A binder to this site on a bacterial stress-response A/B barrel domain-containing protein faces a mixed chemical problem: nonpolar side chains on neighbouring helices lie among acidic and basic ones, which are costly to strip of water.

Target sequence: MAPENPTFGQENAMLRHVVLFQWKPETPPEVITEIEETLCSLTGKIPEIAEFEWGTDVSVQGLSRGFTHCLVVSFRSEADRDVYLPHPDHKAFIAMSAPHRENLLTFDYWVKN

Starting minibinder sequence: QSPAERIRTLREELRILMDILEEARRRGMRYLAAAVREEIEKTIRELRRAIRELAREERRRRR

Modelled complex:
């Protein structure tokens, strides 16, 4: 019954951009450290990021499928995400991290609660 | 996007990449620095292409 599209509530709407990373097994630990440090710097450089969090897998069920790192970047709008994705600071992170990626999974959603 | 608009965008991107490189060097982040150097080289090549395209457009307009 309720409309599926946020309207005036867009000021409260949150778009989650979820990214899971699996790194190549030969990736040196110091490279992983630099990737993490570079990732941490993005929120201070890209004001369109409304919320930013990341962590490493601590699950116990054995279902992580080789993914070790999770990033959640939140935006107030699709327009803000459209500024983030081609942003030079983001592109620099991609350029440094992409050679080391074994696999990547992305999932974007509007918060429904 | 016109060549003139591309030149402006690429110059701004280049400026940001140079700032990232300087910071990466200061912090001893050698993998980030190496990747950003490569991006700078790509951006310079794209900038040179855009400048050539603008010159071609100016010649066509004079005819």
């Amino acid at each position: 019954m309720a409309p599926e599209n946020p309207t005036f509530g867009q000021e409260n709407a949150m778009l989650r951009h979820v990214v899971l990373f699996q790194w190549k097994p030969e990736t040196p630990p110091e490279v992983i450290t630099e990737i993490e440090e570079t990732l941490c710097s993005l929120t201070g450089k890209i004001p369109e990021i409304a919320e930013f969090e990341w962590g490493t897998d601590v699950s116990v069920q054995g279902l992580s499928r080789g993914f070790t790192h999770c990033l959640v970047v939140s935006f107030r709008s699709e327009a803000d995400r459209d500024v983030y994705l081609p942003h030079p600071d983001h592109k620099a992170f991609i350029a440094m991290s992409a050679p080391h990626r074994e696999n990547l999974l992305t999932f974007d959603y509007w918060v429904k609660n | 996007q016109s060549p003139a608009e591309r030149i402006r965008t690429l110059r701004e991107e280049l400026r940001i990449l140079m700032d990232i490189l300087e910071e990466a060097r200061r912090r001893g982040m050698r993998y980030l620095a190496a990747a950003v150097r490569e991006e700078i080289e790509k951006t310079i090549r794209e900038l040179r292409r855009a400048i050539r395209e603008l010159a071609r457009e100016e010649r066509r307009r004079r005819r």

All structures and binding effects described here were computed, not measured.

## Mutant 1: Ala35Ile

Applied to the starting sequence, Ala35Ile was predicted to strongly disfavor binding. Ala35, on the binder's second helix, had rested against target Ala95 and Met96, and the mutant could not be placed reliably on the target. The helices probably approached too closely there to admit a branched side chain.

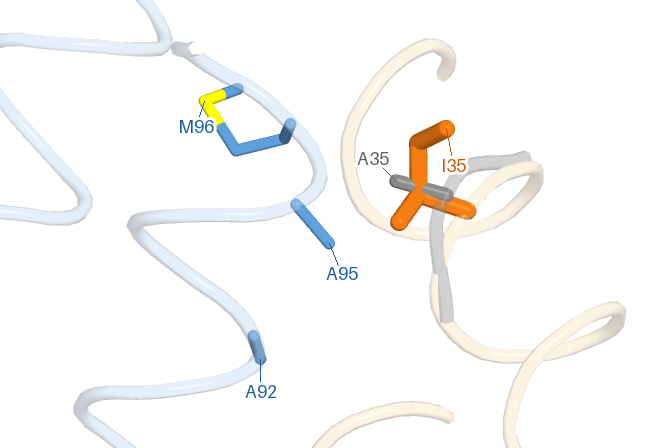
Ala35Ile, with the old side chain gray, the new one orange, and target Ala92, Ala95 and Met96 blue. In every panel, a dashed line is a polar contact in that particular model; some don't hold up in repeat predictions, and the text doesn't count them.

## Mutant 2: Val36Trp

According to the structural model, Val36Trp greatly decreased binding. Val36, on the second helix, had only grazed target Ala92, yet tryptophan left no credible bound arrangement. A light contact apparently did not mean room for an indole ring.

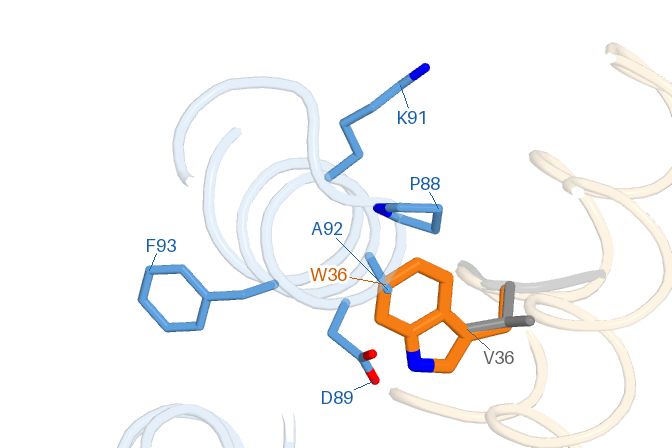
Val36Trp overlaid on the parent's pose, with target Pro88, Asp89, Lys91, Ala92 and Phe93.

## Mutant 3: Glu23Lys

Carrying Glu23Lys, the binder was expected to bind about as before. Glu23, on the first helix, had formed a salt bridge with target Lys45, whereas lysine found no lasting partner. That ion pair seemed to contribute little.

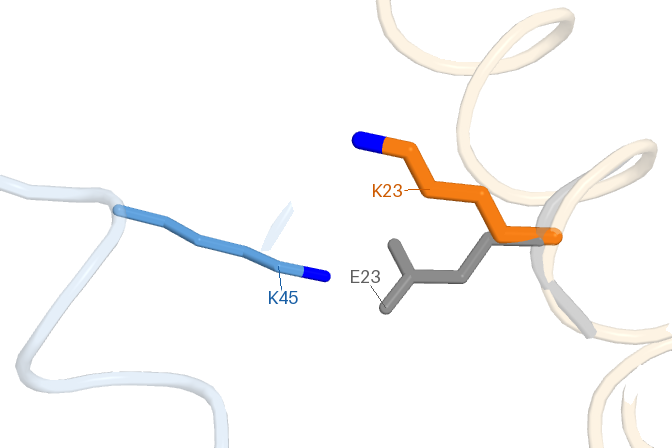
Glu23Lys beside target Lys45.

## Mutant 4: Met29Asn + Leu32Asn

With Met29Asn + Leu32Asn, predicted binding fell far below that of the parent sequence. Met29, in the binder's loop, had lain against target Glu34, Glu37 and Thr38. Leu32, on the second helix, had touched target Thr38, Ala92 and Met96 and made a backbone hydrogen bond to Glu34. No convincing complex remained, plausibly because short amides could not replace the nonpolar packing, though the two effects were not separated.

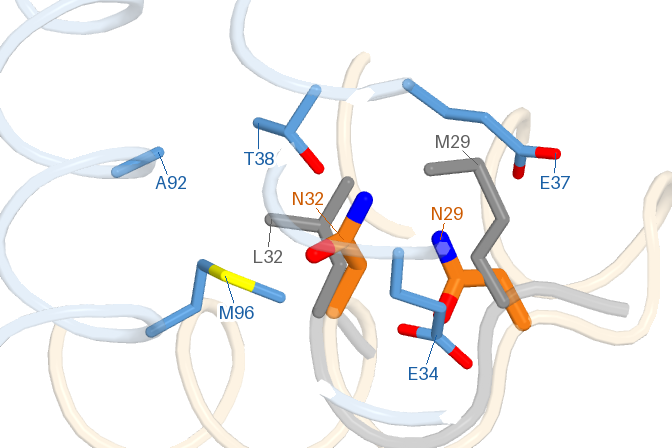
Met29Asn + Leu32Asn overlaid on the parent's pose, with target Glu34, Glu37, Thr38, Ala92 and Met96.

## Mutant 5: Ile20Ser + Val36Thr

Applied to the parent sequence, Ile20Ser + Val36Thr favored binding in the prediction, and both were carried forward. On the first helix, Ile20 had leaned on target Asp89 and Ala92; serine instead hydrogen-bonded to Asp89. Thr36, like valine, just brushed target Ala92. Elsewhere, binder Tyr31 gained contact with target Met96 and binder Glu39 with target Lys91 and Ala92, while binder Glu13 lost its salt bridge to Lys91. A hydroxyl should suit a carboxylate better than a hydrocarbon does, but neither mutation could be credited alone.

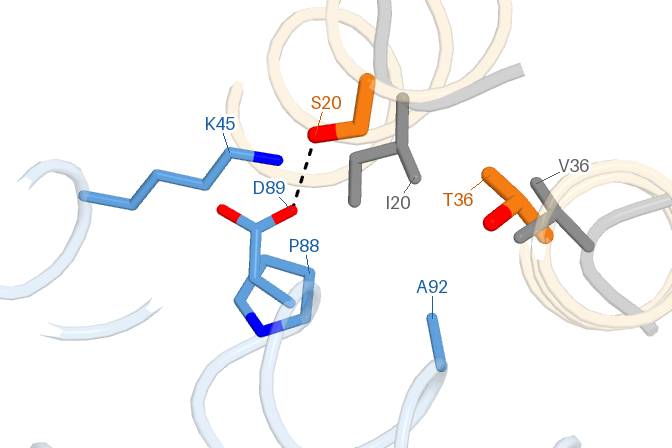
Ile20Ser + Val36Thr with target Lys45, Pro88, Asp89 and Ala92.

## Mutant 6: Ala35Phe

In the model, Ala35Phe sharply decreased binding relative to the new parent sequence. Alanine's fit against target Ala95 and Met96 gave way to an uncertain pose. As with isoleucine, the likely trouble was size.

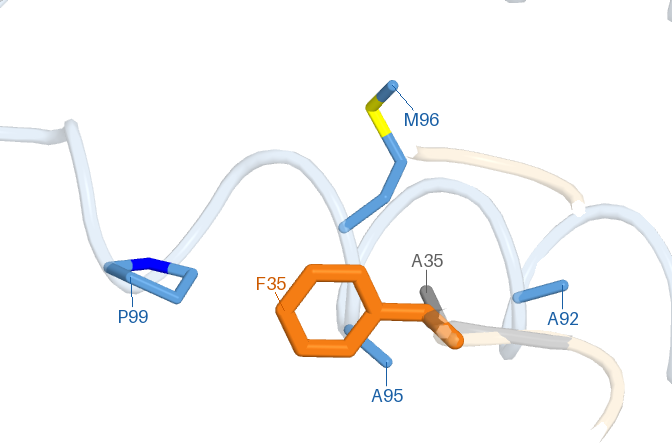
Ala35Phe with target Ala92, Ala95, Met96 and Pro99.

## Mutant 7: Glu39Val

Given Glu39Val, the binder was predicted to bind more readily, and this mutant became the parent sequence. On the second helix, Glu39 had touched target Lys91, Ala92 and Ala95. Valine kept only the Lys91 contact, and binder Glu13 regained its salt bridge to that lysine. Perhaps valine supported the lysine's aliphatic stem without competing for its charge.

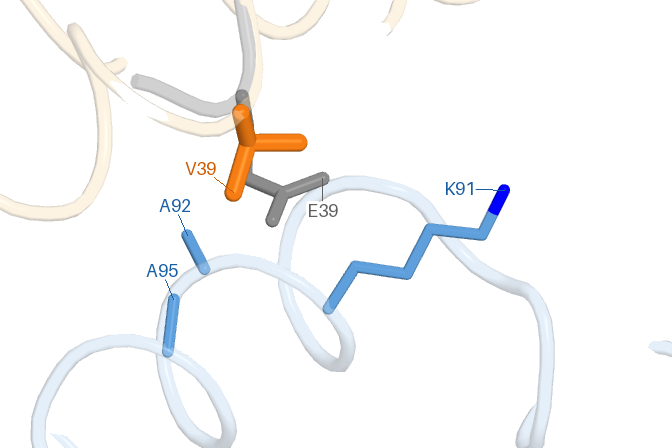
Glu39Val with target Lys91, Ala92 and Ala95.

## Mutant 8: Arg30Asn

With Arg30Asn, the binder ranked below the parent sequence in predicted binding. Both residues, at the start of the second helix, made a backbone hydrogen bond to target Glu34, so the contacts did not explain the loss.

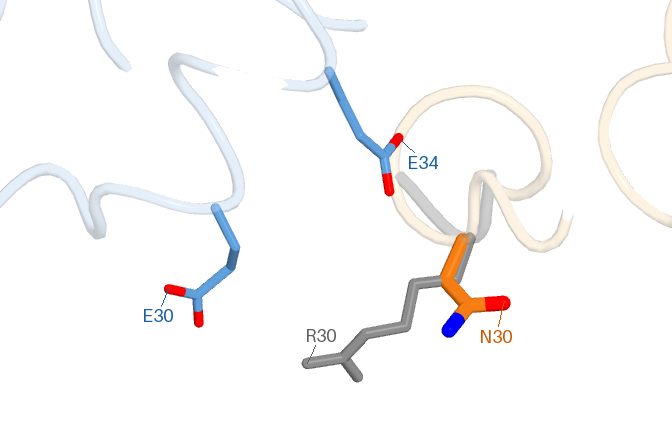
Arg30Asn with target Glu30 and Glu34.

## Mutant 9: Glu13Leu

Introduced into the parent sequence, Glu13Leu heavily disfavored modelled binding. Leucine preserved this first-helix position's contact with target Pro88 but lost the salt bridge to Lys91. A purely nonpolar neighbour may have left the target's charge poorly accommodated.

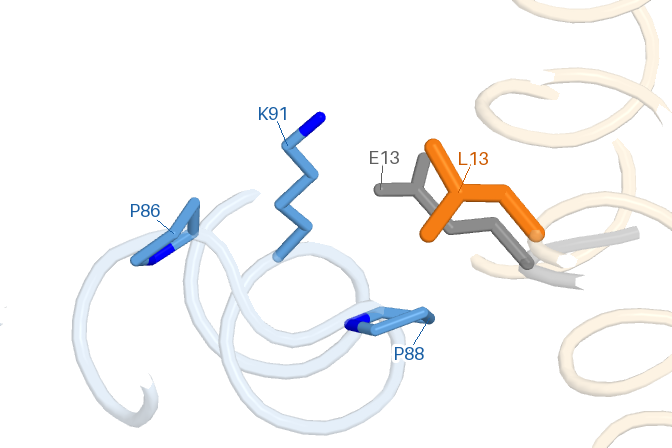
Glu13Leu with target Pro86, Pro88 and Lys91.

## Mutant 10: Ser20Thr + Val39Glu

According to the model, Ser20Thr + Val39Glu decreased binding. Threonine retained the hydrogen bond to target Asp89, and glutamate touched target Ala95 as well as Lys91. Undoing the favorable Glu39Val could have accounted for the decline, leaving threonine's own effect unresolved.

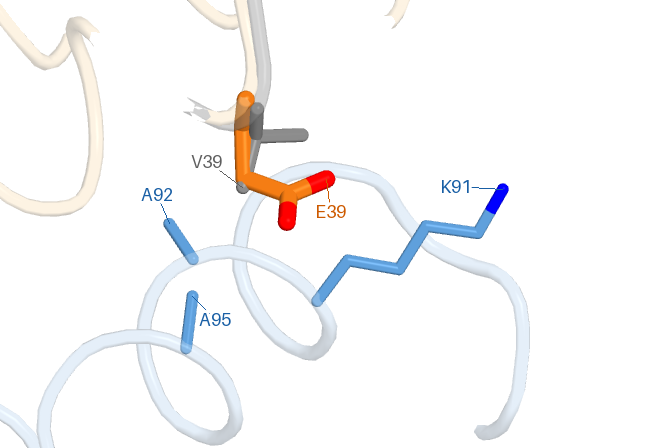
Val39Glu with target Lys91, Ala92 and Ala95.

## Mutant 11: Glu38Lys

Bearing Glu38Lys, the binder was expected to bind much as before. Neither side chain at this second-helix position engaged the target consistently, which probably explained the tolerance. Binder Met29 lost its contact with target Glu34 at no evident cost, and the parent sequence was retained.

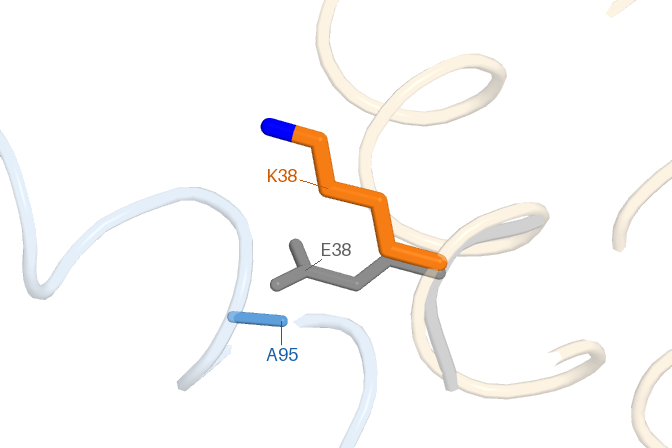
Glu38Lys with target Ala95.

## Mutant 12: Glu13His + Met18Arg

With Glu13His + Met18Arg, predicted binding stood roughly level with the parent sequence, and the pair was not kept. Position 18, on the binder's first helix, had no persistent target contact before or after. Histidine stayed against target Pro88 without the Lys91 salt bridge, so losing that bridge seemed insufficient to explain leucine's result. Polarity at binder position 13 may have mattered more, although compensation by Arg18 remained possible.

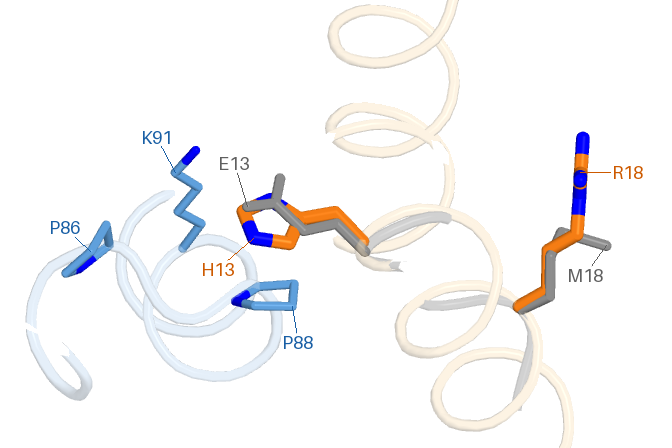
Glu13His + Met18Arg with target Pro86, Pro88 and Lys91.

## Mutant 13: Leu32Gln

Applied to the parent sequence, Leu32Gln was computed to disfavor binding severely. Leucine had nestled among target Thr38, Ala92 and Met96, its backbone bonded to Glu34; glutamine yielded no dependable pose. Since the two are similar in size, this patch probably required hydrophobicity, consistent with the earlier double asparagine mutant.

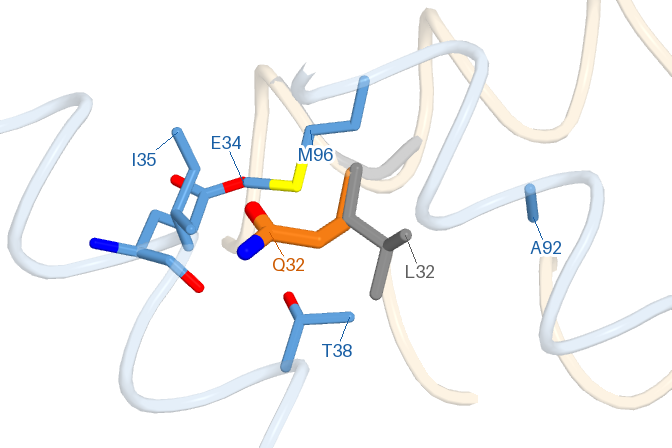
Leu32Gln overlaid on the parent's pose, with target Glu34, Ile35, Thr38, Ala92 and Met96.

## Mutant 14: Ile16Thr + Ser20Asn

The model indicated that Ile16Thr + Ser20Asn greatly decreased binding. On the first helix, threonine still met target Pro88, while asparagine kept the hydrogen bond to target Asp89 and added another to Lys45. These contacts offered no clear explanation. Poorer nonpolar cover of the proline or the cost of desolvating the amide might have contributed.

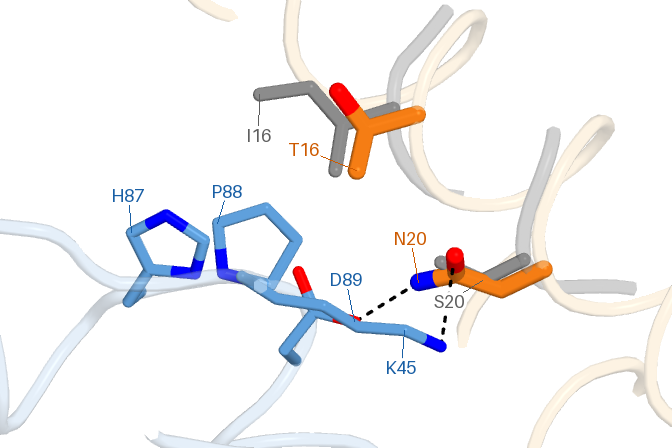
Ile16Thr + Ser20Asn with target Lys45, His87, Pro88 and Asp89.

## Mutant 15: Arg30Lys

Carrying Arg30Lys, the binder was predicted to bind about as readily as before, and arginine was retained. The backbone hydrogen bond to target Glu34 persisted. Given asparagine's poorer showing, a long, positive side chain may have suited this acidic part of the target.

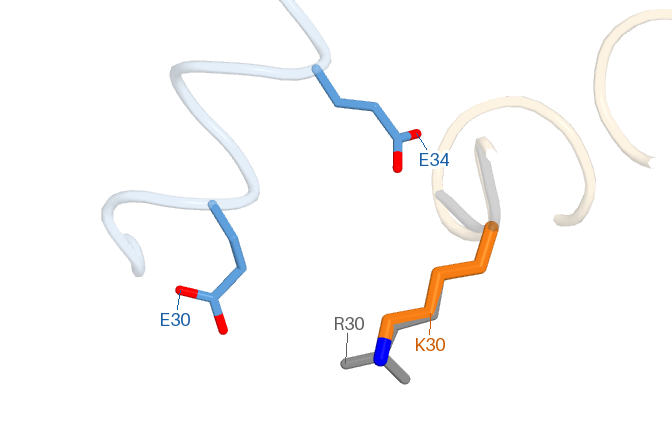
Arg30Lys with target Glu30 and Glu34.

## Mutant 16: Glu23Tyr

With Glu23Tyr, the binder ranked far below the parent sequence in computed binding. Glutamate had paired with target Lys45, whereas tyrosine gave no well-defined complex. Because lysine had been tolerated here in the starting sequence, the aromatic ring was a likelier cause than the missing salt bridge.

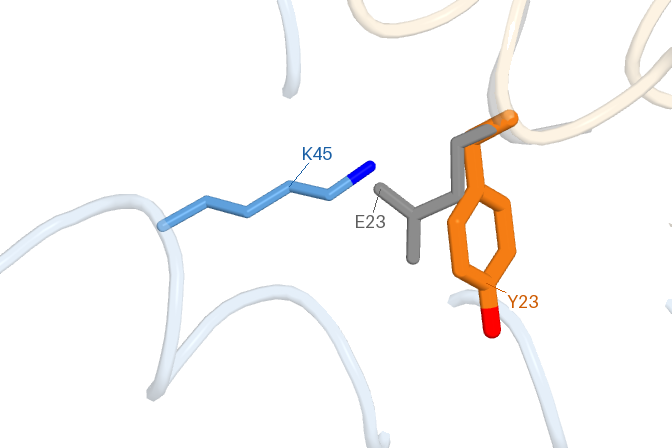
Glu23Tyr overlaid on the parent's pose, with target Lys45.

## What the target wants

The best design was Ile20Ser + Val36Thr + Glu39Val, with a confidently modelled interface and predicted binding far better than at the start.

Final sequence: QSPAERIRTLREELRILMDSLEEARRRGMRYLAAATREVIEKTIRELRRAIRELAREERRRRR

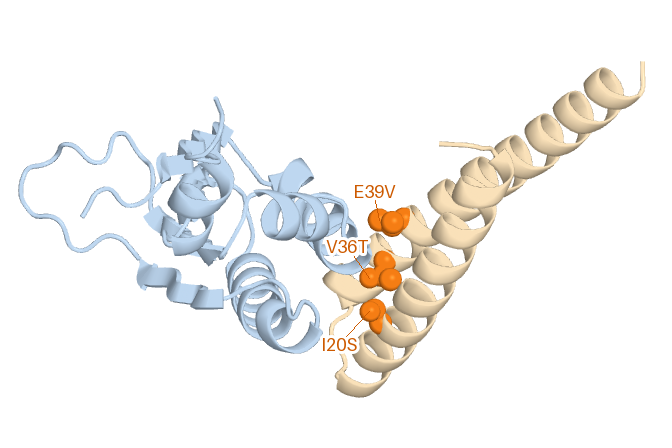
The final complex, with the target pale blue, the binder pale orange, and side chains that differ from the start as orange spheres.

The predictions favor a snug nonpolar centre, with binder Leu32 against target Thr38, Ala92 and Met96, and a side chain as small as Ala35 against target Ala95 and Met96. Alongside, the backbone of binder residues 30 to 32 hydrogen-bonds to target Glu34, while binder Met29 and Tyr31 pack around it. Binder Ile16 and Leu17 cover target Pro88, though none of these flanking packing residues was mutated alone.

Around that centre, the predictions favor a binder with a polar residue such as glutamate at 13, arginine or lysine at 30, valine over glutamate at 39, and serine at 20 facing target Asp89, together with threonine at 36. They argue against bulk at binder positions 35 and 36, a polar amide at 32, leucine at 13 and tyrosine at 23. Extra contacts did not reliably improve predicted binding; matching size and polarity to the local surface appeared to matter more.